# A nanobody against an Actinomycetota cysteine hydrolase

The nanobody covered a patch of helices and loops on an Actinomycetota cysteine hydrolase. This surface combined hydrophobic side chains, accessible backbone groups and both acidic and basic residues.

Target sequence: MSGWTMAGRPALLIVHMQNSVIKTPSPLEVLGHGRAAHEEGVIDAIVRLVAAFRDKDLPVLYSVTYTAPDVRWPAYGGFWQTSRQITVNRMGTWDVEVIEELKPDPEEPIFCNWPFNPFEGTGLHEHMQEDGVDTVVLTGVATGMSVGTAAWALAERFYNLIIPSNAITDADSEVHRVVLGQVLPAIALITTTEDVIKHL

Starting nanobody: QVQLVESGGGLVQAGGSLRLSCAASGIDLSTSNVGWYRQAPGKERELVAGIFGSDDTKYYADSVKGRFTISRDNAKNTVYLQMNSLKPEDTAVYYCAAVPRPGSLHLYWGQGTQVTVSS

The predicted pose of the binder on its target:
């Protein structure tokens, strides 16, 4: 798979690597995404990508989710029932801060979305267009939720999409395997963190 | 159709112990991720302890580590929180929550049980 070349200007997009999801203890630890990220080396993989992108003076972009103050709750689905019952991810709290291991530099933007799609209400697309971004290297959690949503949103905007398989995960290993293996290859180059770094 | 019922709360003197139970119907706690949360008046609900369904790995908030122990009895479809060396700051309503499979965004909650620790 070493026969590919970087198409234009790449940016690194880091999805929802925030304290409430990843840290132990944390409010959303029971979901298991943070545990999966630790055990599978996803955090270390993203740390290496951040270092490589910074070394090349390439964009590093973050997305965090927060609970919007004026939520009109949809009637169906467990996510909405859960979100209505507890308060997590309030803006300005530890919950929405990017984990220390991936701490953003002051000039690296953080796009705050609700609930899944990094593009929704954030200006991410405009930012990437102004910065001349052609290709997005997509990382974070969770493969079947916000990462998967981000991938399709990027495809809808015709970005070249690269997914380092060791830099995304989901607590549901079956969802991760199916989405990564059968769905995302339709719209992305699936590779590894090492291979991405080799091609920067 | 999923029900989680907490029990075992009450009034106890500082230094004492209580054991909370979370009994479930309509969900198999032996394969669920289960967490205990607590909420003191005027404060946010916070995670206290949890247990992963895949391998029984346990995790605890720093404020209770070494004092509280989470455990599971699969025959009774019940998860426990053993609370030792209780302090007045442990006073709260305690809730259990269950996630039927890893990554599910639907947390099921019980109605809560009151724990009051007097000085």
């Amino acid at each position: 798979m070493s026969g590919w070349t970087m198409a234009g200007r790449p940016a690194l997009l880091i999805v929802h690597m925030q304290n409430s999801v990843i840290k132990t203890p944390s409010p959303l630890e029971v979901l298991g995404h943070g545990r999966a990220a630790h055990e599978e080396g996803v955090i270390d993989a993203i740390v290496r990508l951040v270092a490589a992108f910074r070394d090349k003076d390439l964009p590093v972009l973050y997305s965090v989710t927060y609970t919007a103050p004026d939520v009109r709750w949809p009637a169906y689905g467990g996510f909405w029932q859960t979100s209505r019952q507890i308060t997590v991810n309030r803006m300005g709290t530890w919950d929405v801060e990017v984990i220390e291991e991936l701490k953003p530099d002051p000039e690296e933007p953080i796009f705050c979305n609700w609930p899944f799609n990094p593009f929704e209400g954030t200006g991410l697309h405009e930012h990437m267009q102004e910065d001349g971004v052609d290709t997005v290297v997509l990382t974070g959690v969770a493969t079947g939720m916000s990462v998967g949503t981000a991938a399709w949103a990027l495809a809808e905007r015709f970005y070249n999409l690269i997914i380092p398989s060791n830099a995304i995960t989901d607590a549901d290993s079956e969802v991760h395997r199916v989405v990564l293996g059968q769905v995302l290859p339709a719209i992305a180059l699936i590779t590894t963190t090492e291979d991405v770094i080799k091609h920067l | 159709q999923v029900q989680l019922v907490e029990s075992g709360g009450g009034l106890v003197q500082a230094g004492g112990s209580l054991r909370l139970s979370c009994a479930a119907s309509g969900i198999d706690l032996s394969t669920s991720n289960v967490g205990w949360y607590r909420q003191a008046p005027g404060k946010e609900r916070e995670l206290v302890a949890g247990i992963f369904g895949s391998d029984d790995t346990k995790y605890y908030a720093d404020s209770v580590k070494g004092r509280f122990t989470i455990s599971r009895d699969n025959a009774k479809n019940t998860v426990y929180l053993q609370m030792n060396s209780l302090k007045p700051e442990d006073t709260a309503v305690y809730y259990c929550a269950a996630v039927p499979r890893p990554g599910s965004l639907h947390l099921y909650w019980g109605q809560g049980t009151q724990v009051t620790v007097s000085s």

All structures and outcomes here were computed, and none was measured. Residues are numbered sequentially along each chain, without an antibody numbering scheme. Each design was made from the running best and compared with it, and changes were carried forward only where stated.

## CDR1 and CDR2

N33I replaced the binder's Asn33, which lay against target Val30 and hydrogen-bonded to its backbone. The change was predicted to make the nanobody bind far worse. No reliable pose emerged, but isoleucine's side chain cannot hydrogen-bond, which may explain the loss.

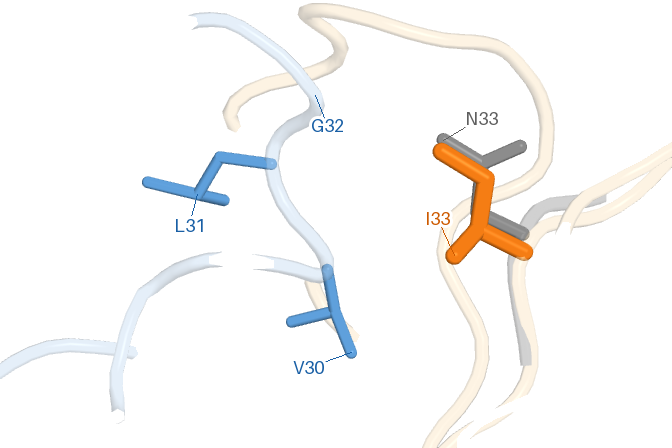
N33I beside target Val30, Leu31 and Gly32, with the old side chain gray, the new one orange and target residues blue. The close-ups each come from a single predicted structure, whose polar contacts are dashed; a bond that most other predictions lack is treated as absent in the text.

T57D changed the binder's Thr57, which touched and hydrogen-bonded to target Arg35. With this change, the expected result was looser binding. The pose was uncertain, so the cause was unclear, but an opposite charge near arginine was apparently not enough.

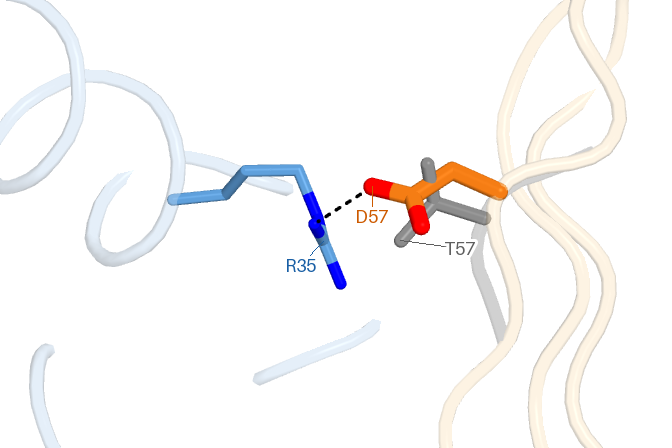
T57D beside target Arg35.

N33R+Y59F altered the binder's Asn33, at target Val30, and its Tyr59, which rested on target Glu29. This variant was predicted to bind less avidly than the running best. It could not be placed reliably, and either arginine's bulk or the missing tyrosine hydroxyl could have been responsible.

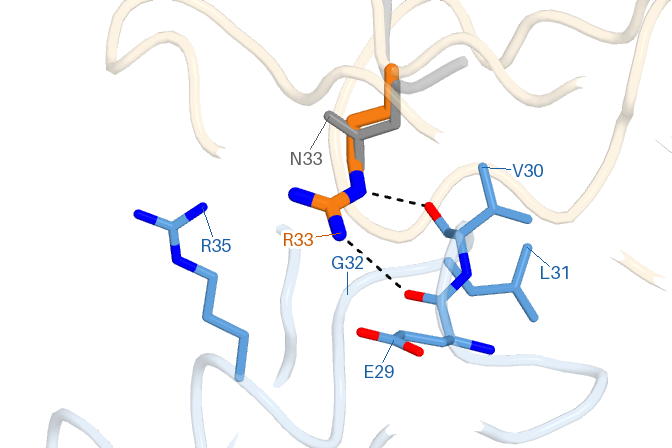
N33R among target Glu29, Val30, Leu31 and Arg35.

## CDR3 and the contacts around target Arg35

L105G removed a CDR3 side chain that touched target Leu31, Phe79 and Met145, at a position whose backbone hydrogen-bonded to target Thr82. The modelled interaction was strengthened, and this design became the running best. Gly105 kept only the backbone bond, while framework Glu44 gained packing against target Arg90. Extra room or backbone freedom may have outweighed the lost hydrophobic contacts.

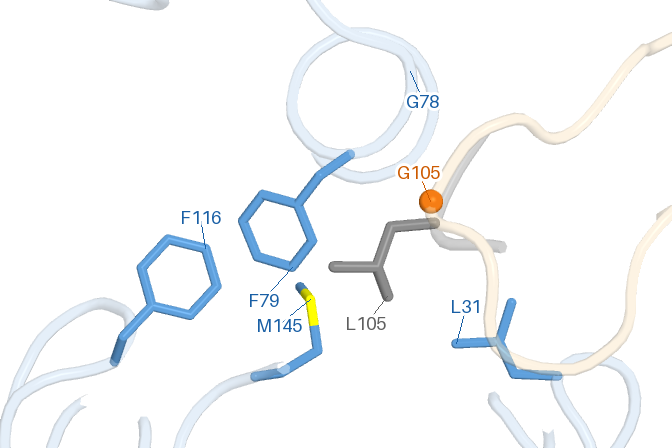
L105G near target Leu31, Phe79 and Met145.

L107N replaced the binder's Leu107, which lay against target Val30 and Thr82 and bonded to the latter through its backbone. The change made predicted binding worse. Asn107 touched and hydrogen-bonded to Thr82, but lost the backbone bond and the Val30 contact. A polar amide probably suited this partly hydrophobic spot poorly.

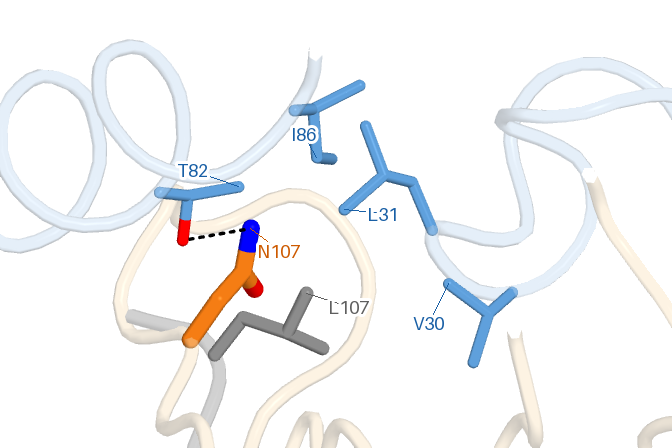
L107N among target Val30, Leu31, Thr82 and Ile86.

D55N+S104N changed the binder's Asp55, salt-bridged to target Arg35, and its Ser104, which had no consistent contact. With both introduced, much looser binding was expected. No dependable pose was found. Neutralizing the aspartate was a plausible cause, although this design did not separate the changes.

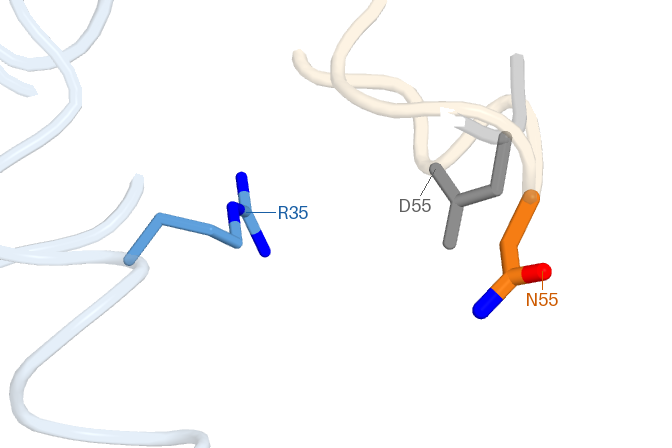
D55N beside target Arg35.

G103T added a side chain at the binder's Gly103, whose backbone hydrogen-bonded to that of target Leu31. The variant was predicted to bind more avidly than the running best and was carried forward. Thr103 gave up that bond, but hydrogen-bonded to target Asp170 and nestled against it, Gly144 and Val175. Binder Asn33 gained a bond to the Leu31 backbone, while binder Arg101 lost its salt bridge to target Asp172. Threonine's hydroxyl and methyl groups seemed to match this mixed acidic and nonpolar patch.

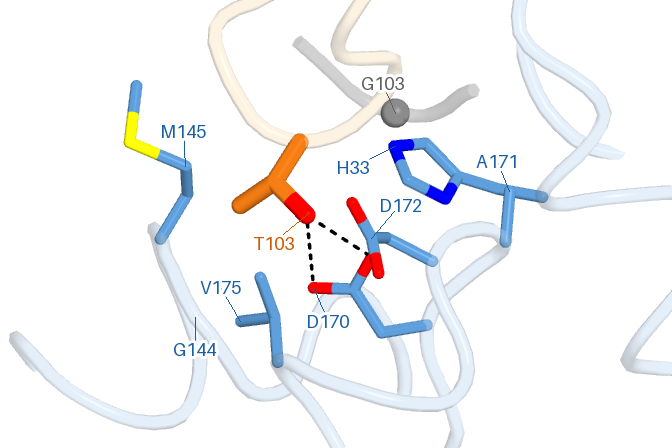
G103T near target Gly144, Met145, Asp170 and Val175.

D55E lengthened the binder's Asp55, the salt-bridge partner of target Arg35. In this variant, the computed interaction was greatly weakened. The pose was unresolved, but since the charge was retained, side-chain reach and geometry probably mattered.

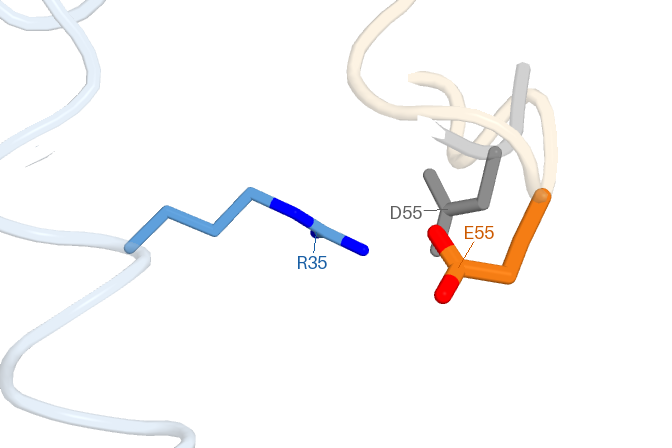
D55E beside target Arg35.

V99I enlarged the binder's Val99, which sat against target Val30 and Leu31. The change was predicted to make binding far worse. Ile99 touched only Val30, and binder Asn33 lost its bond to Leu31. The added carbon may have disturbed a close fit.

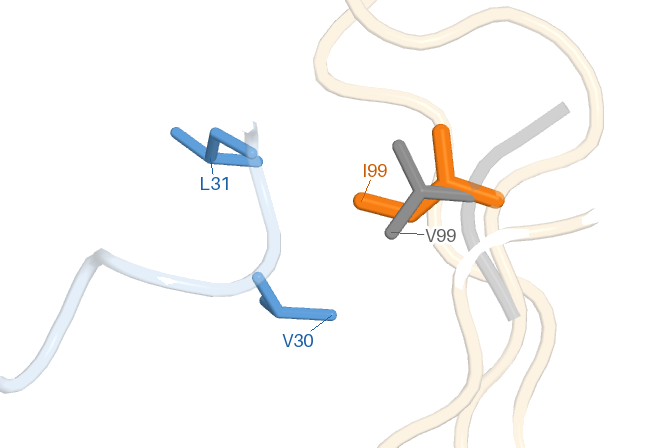
V99I beside target Val30 and Leu31.

F52D replaced the binder's Phe52, which leaned on target Gly32 and Arg35. With aspartate there, the prediction was much looser binding. Asp52 touched Arg35 and formed a salt bridge with it, but no longer reached Gly32. The new charge pair apparently could not replace the ring's broad packing surface.

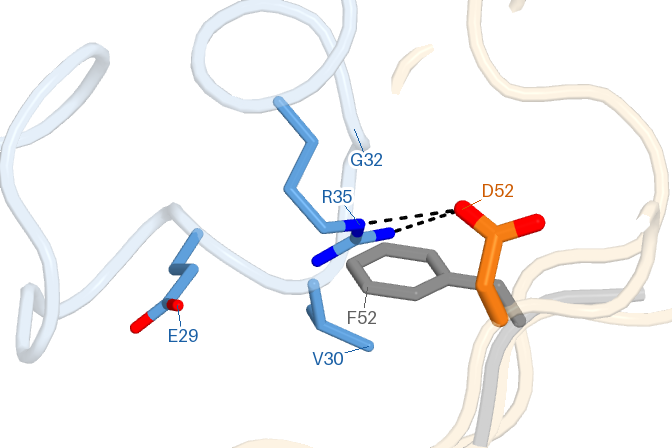
F52D among target Glu29, Val30, Gly32 and Arg35.

T57V exchanged a hydroxyl for a methyl at the binder's Thr57, which hydrogen-bonded to target Arg35. The variant was expected to bind far less avidly than the running best. No trustworthy pose resulted. Because valine closely resembles threonine in shape, the result suggested that the hydroxyl was important.

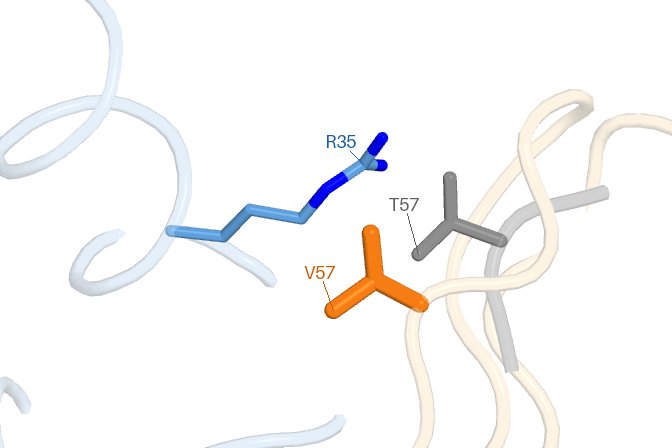
T57V beside target Arg35.

D55T put a neutral, branched residue in place of the binder's Asp55, which paired with target Arg35. The modelled interaction was sharply weakened. The binder could not be placed with confidence, but the changes at this position together pointed to a need for a short, charged side chain.

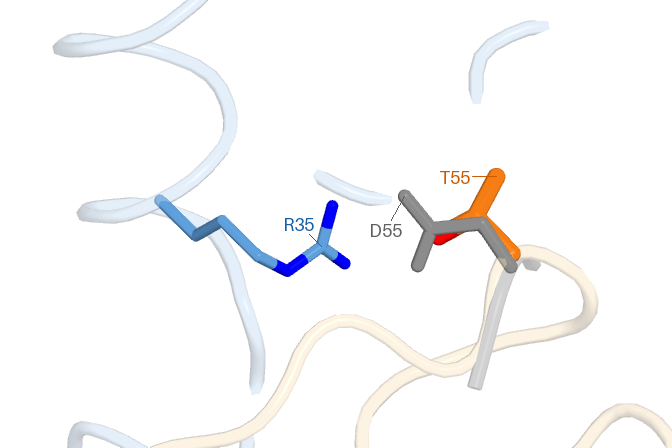
D55T beside target Arg35.

## The CDR3 tip near target Met145 and Asp170

Y59D+G105R changed the binder's Tyr59, against target Glu29, and its Gly105, backbone-bonded to target Thr82. Together they made predicted binding far worse. Asp59 sat near the like-charged Glu29, while Arg105 reached target Met145 and salt-bridged to target Asp170 but lost the Thr82 bond. Charge repulsion, a displaced loop or both may have contributed.

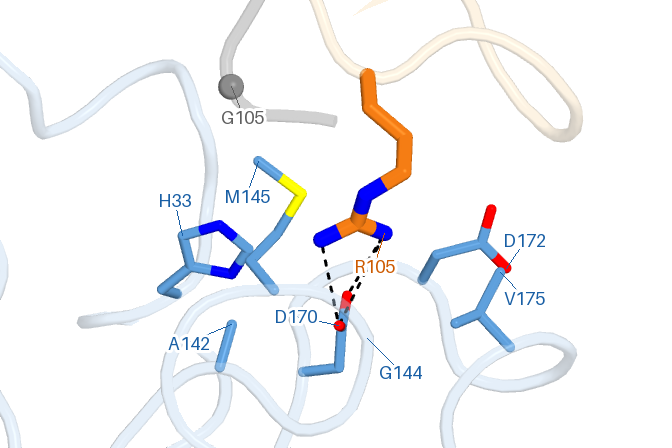
G105R near target Met145 and Asp170, with the old binder laid onto the new pose.

S104Y enlarged the binder's Ser104, which only grazed target Phe79 and Met145. With tyrosine introduced, much looser binding was expected. Tyr104 remained just as marginal a contact. Binder Asn33 lost its bond to target Leu31, yet binder Arg101 regained its bridge to target Asp172, so the contacts did not readily explain the result.

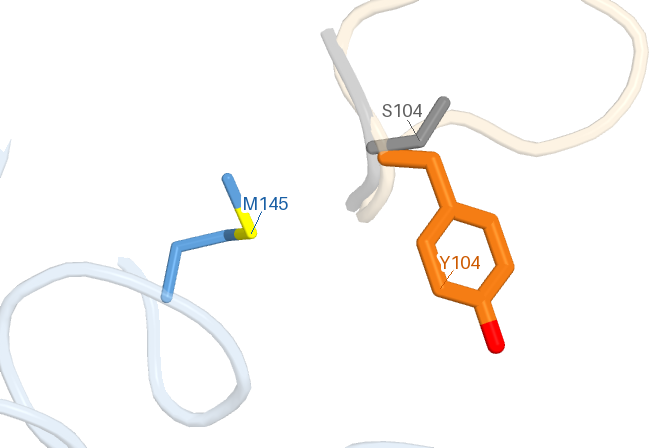
S104Y beside target Met145.

T103A trimmed the binder's Thr103, which touched target Gly144 and Val175 and hydrogen-bonded to target Asp170. This variant was predicted to bind less avidly than the running best. Ala103 touched target Asp172 and Val175 but lost Gly144 and Asp170, supporting the idea that threonine's hydroxyl and fuller shape were useful.

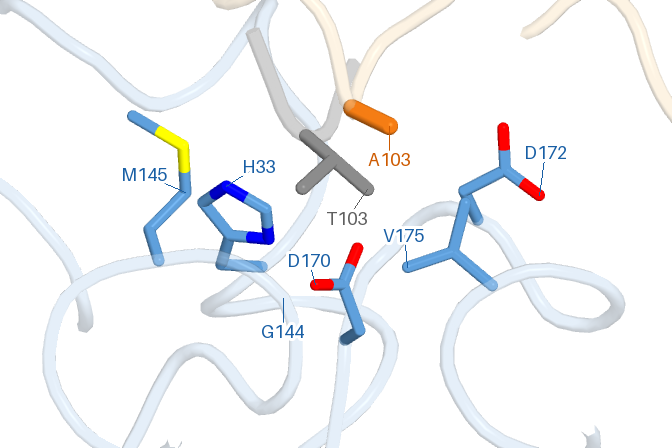
T103A near target Gly144, Asp170, Asp172 and Val175.

R101S+S104R changed the binder's Arg101, by then without a stable partner, and its Ser104, which brushed target Phe79 and Met145. The computed interaction was greatly weakened. Arg104 salt-bridged to target Asp170 and touched target Met145 and Val175, but binder Thr103 lost target Gly144 and binder Asn33 lost its bond to target Leu31. The new arginine may have crowded the loop, though neither change was tested alone.

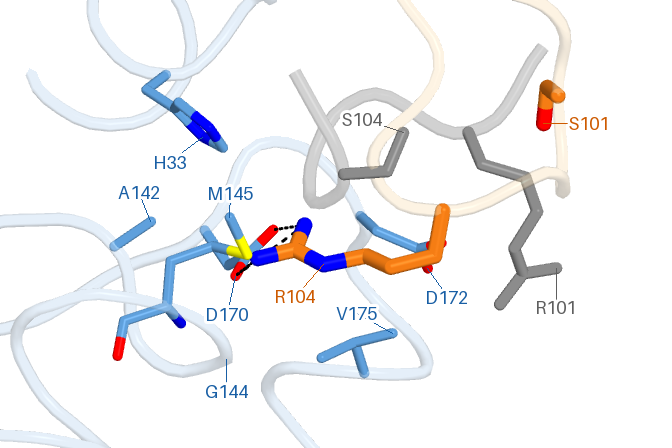
R101S+S104R near target Met145, Asp170, Asp172 and Val175.

S104T+L107I altered the binder's Ser104, at the edge of target Phe79 and Met145, and its Leu107, against target Val30 and Thr82. The pair was predicted to make the nanobody bind better and was kept. Thr104 still made only glancing contact. Ile107 traded Val30 for target Leu31 while keeping its packing and backbone bond at Thr82, and binder Trp109 settled against target Gln85. Branching near the backbone may have helped shape the loop, but neither change could be credited alone.

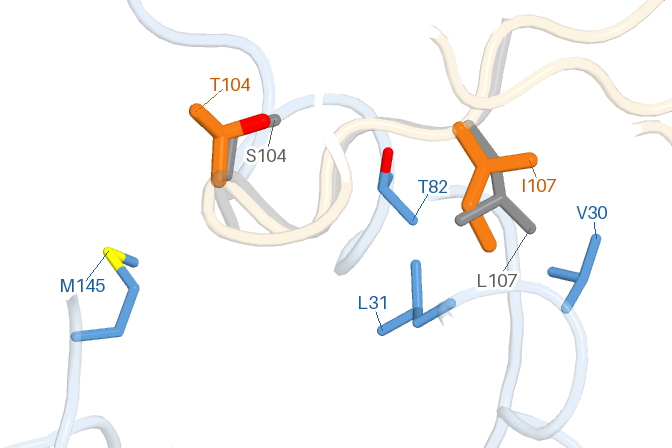
S104T+L107I near target Val30, Leu31, Thr82 and Met145.

## The whole interface

The best design overall carried G103T+S104T+L105G+L107I and was predicted to bind far better than the starting nanobody, in a confidently modelled pose.

Final nanobody: QVQLVESGGGLVQAGGSLRLSCAASGIDLSTSNVGWYRQAPGKERELVAGIFGSDDTKYYADSVKGRFTISRDNAKNTVYLQMNSLKPEDTAVYYCAAVPRPTTGHIYWGQGTQVTVSS

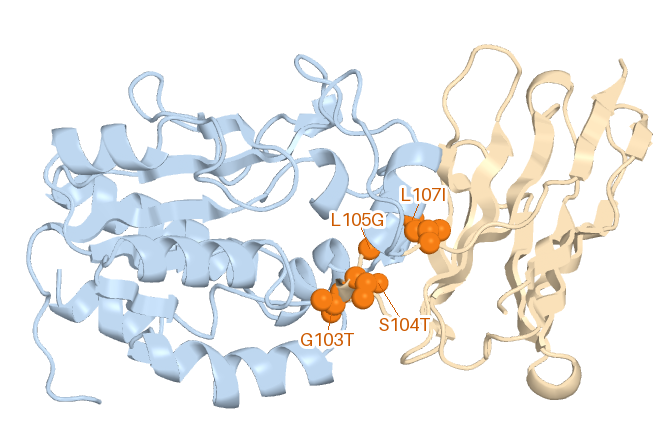
The final complex, with the target pale blue, the binder pale orange and side chains that differ from the start as orange spheres.

Around target Arg35, the predictions favored an aromatic ring at binder position 52, a short acid at 55 and threonine's hydroxyl at 57. At target Val30 and Leu31, they favored binder Asn33 for backbone hydrogen bonds, a compact Val99 and a branched hydrophobic residue at 107. The CDR3 tip did best with threonine at 103 facing target Asp170, a small residue at 104, and glycine at 105 bonded to target Thr82. The binder's Tyr37, Glu44, Leu47, Pro102, His106 and Trp109 also made contacts but were never varied, and its Tyr59 was changed only in pairs.

The predictions argued against a polar amide at 107, extra bulk at 99, large side chains at 104 or 105, and even conservative changes at 55 or 57. They also disfavored designs that gained a salt bridge at the expense of existing packing or backbone hydrogen bonds.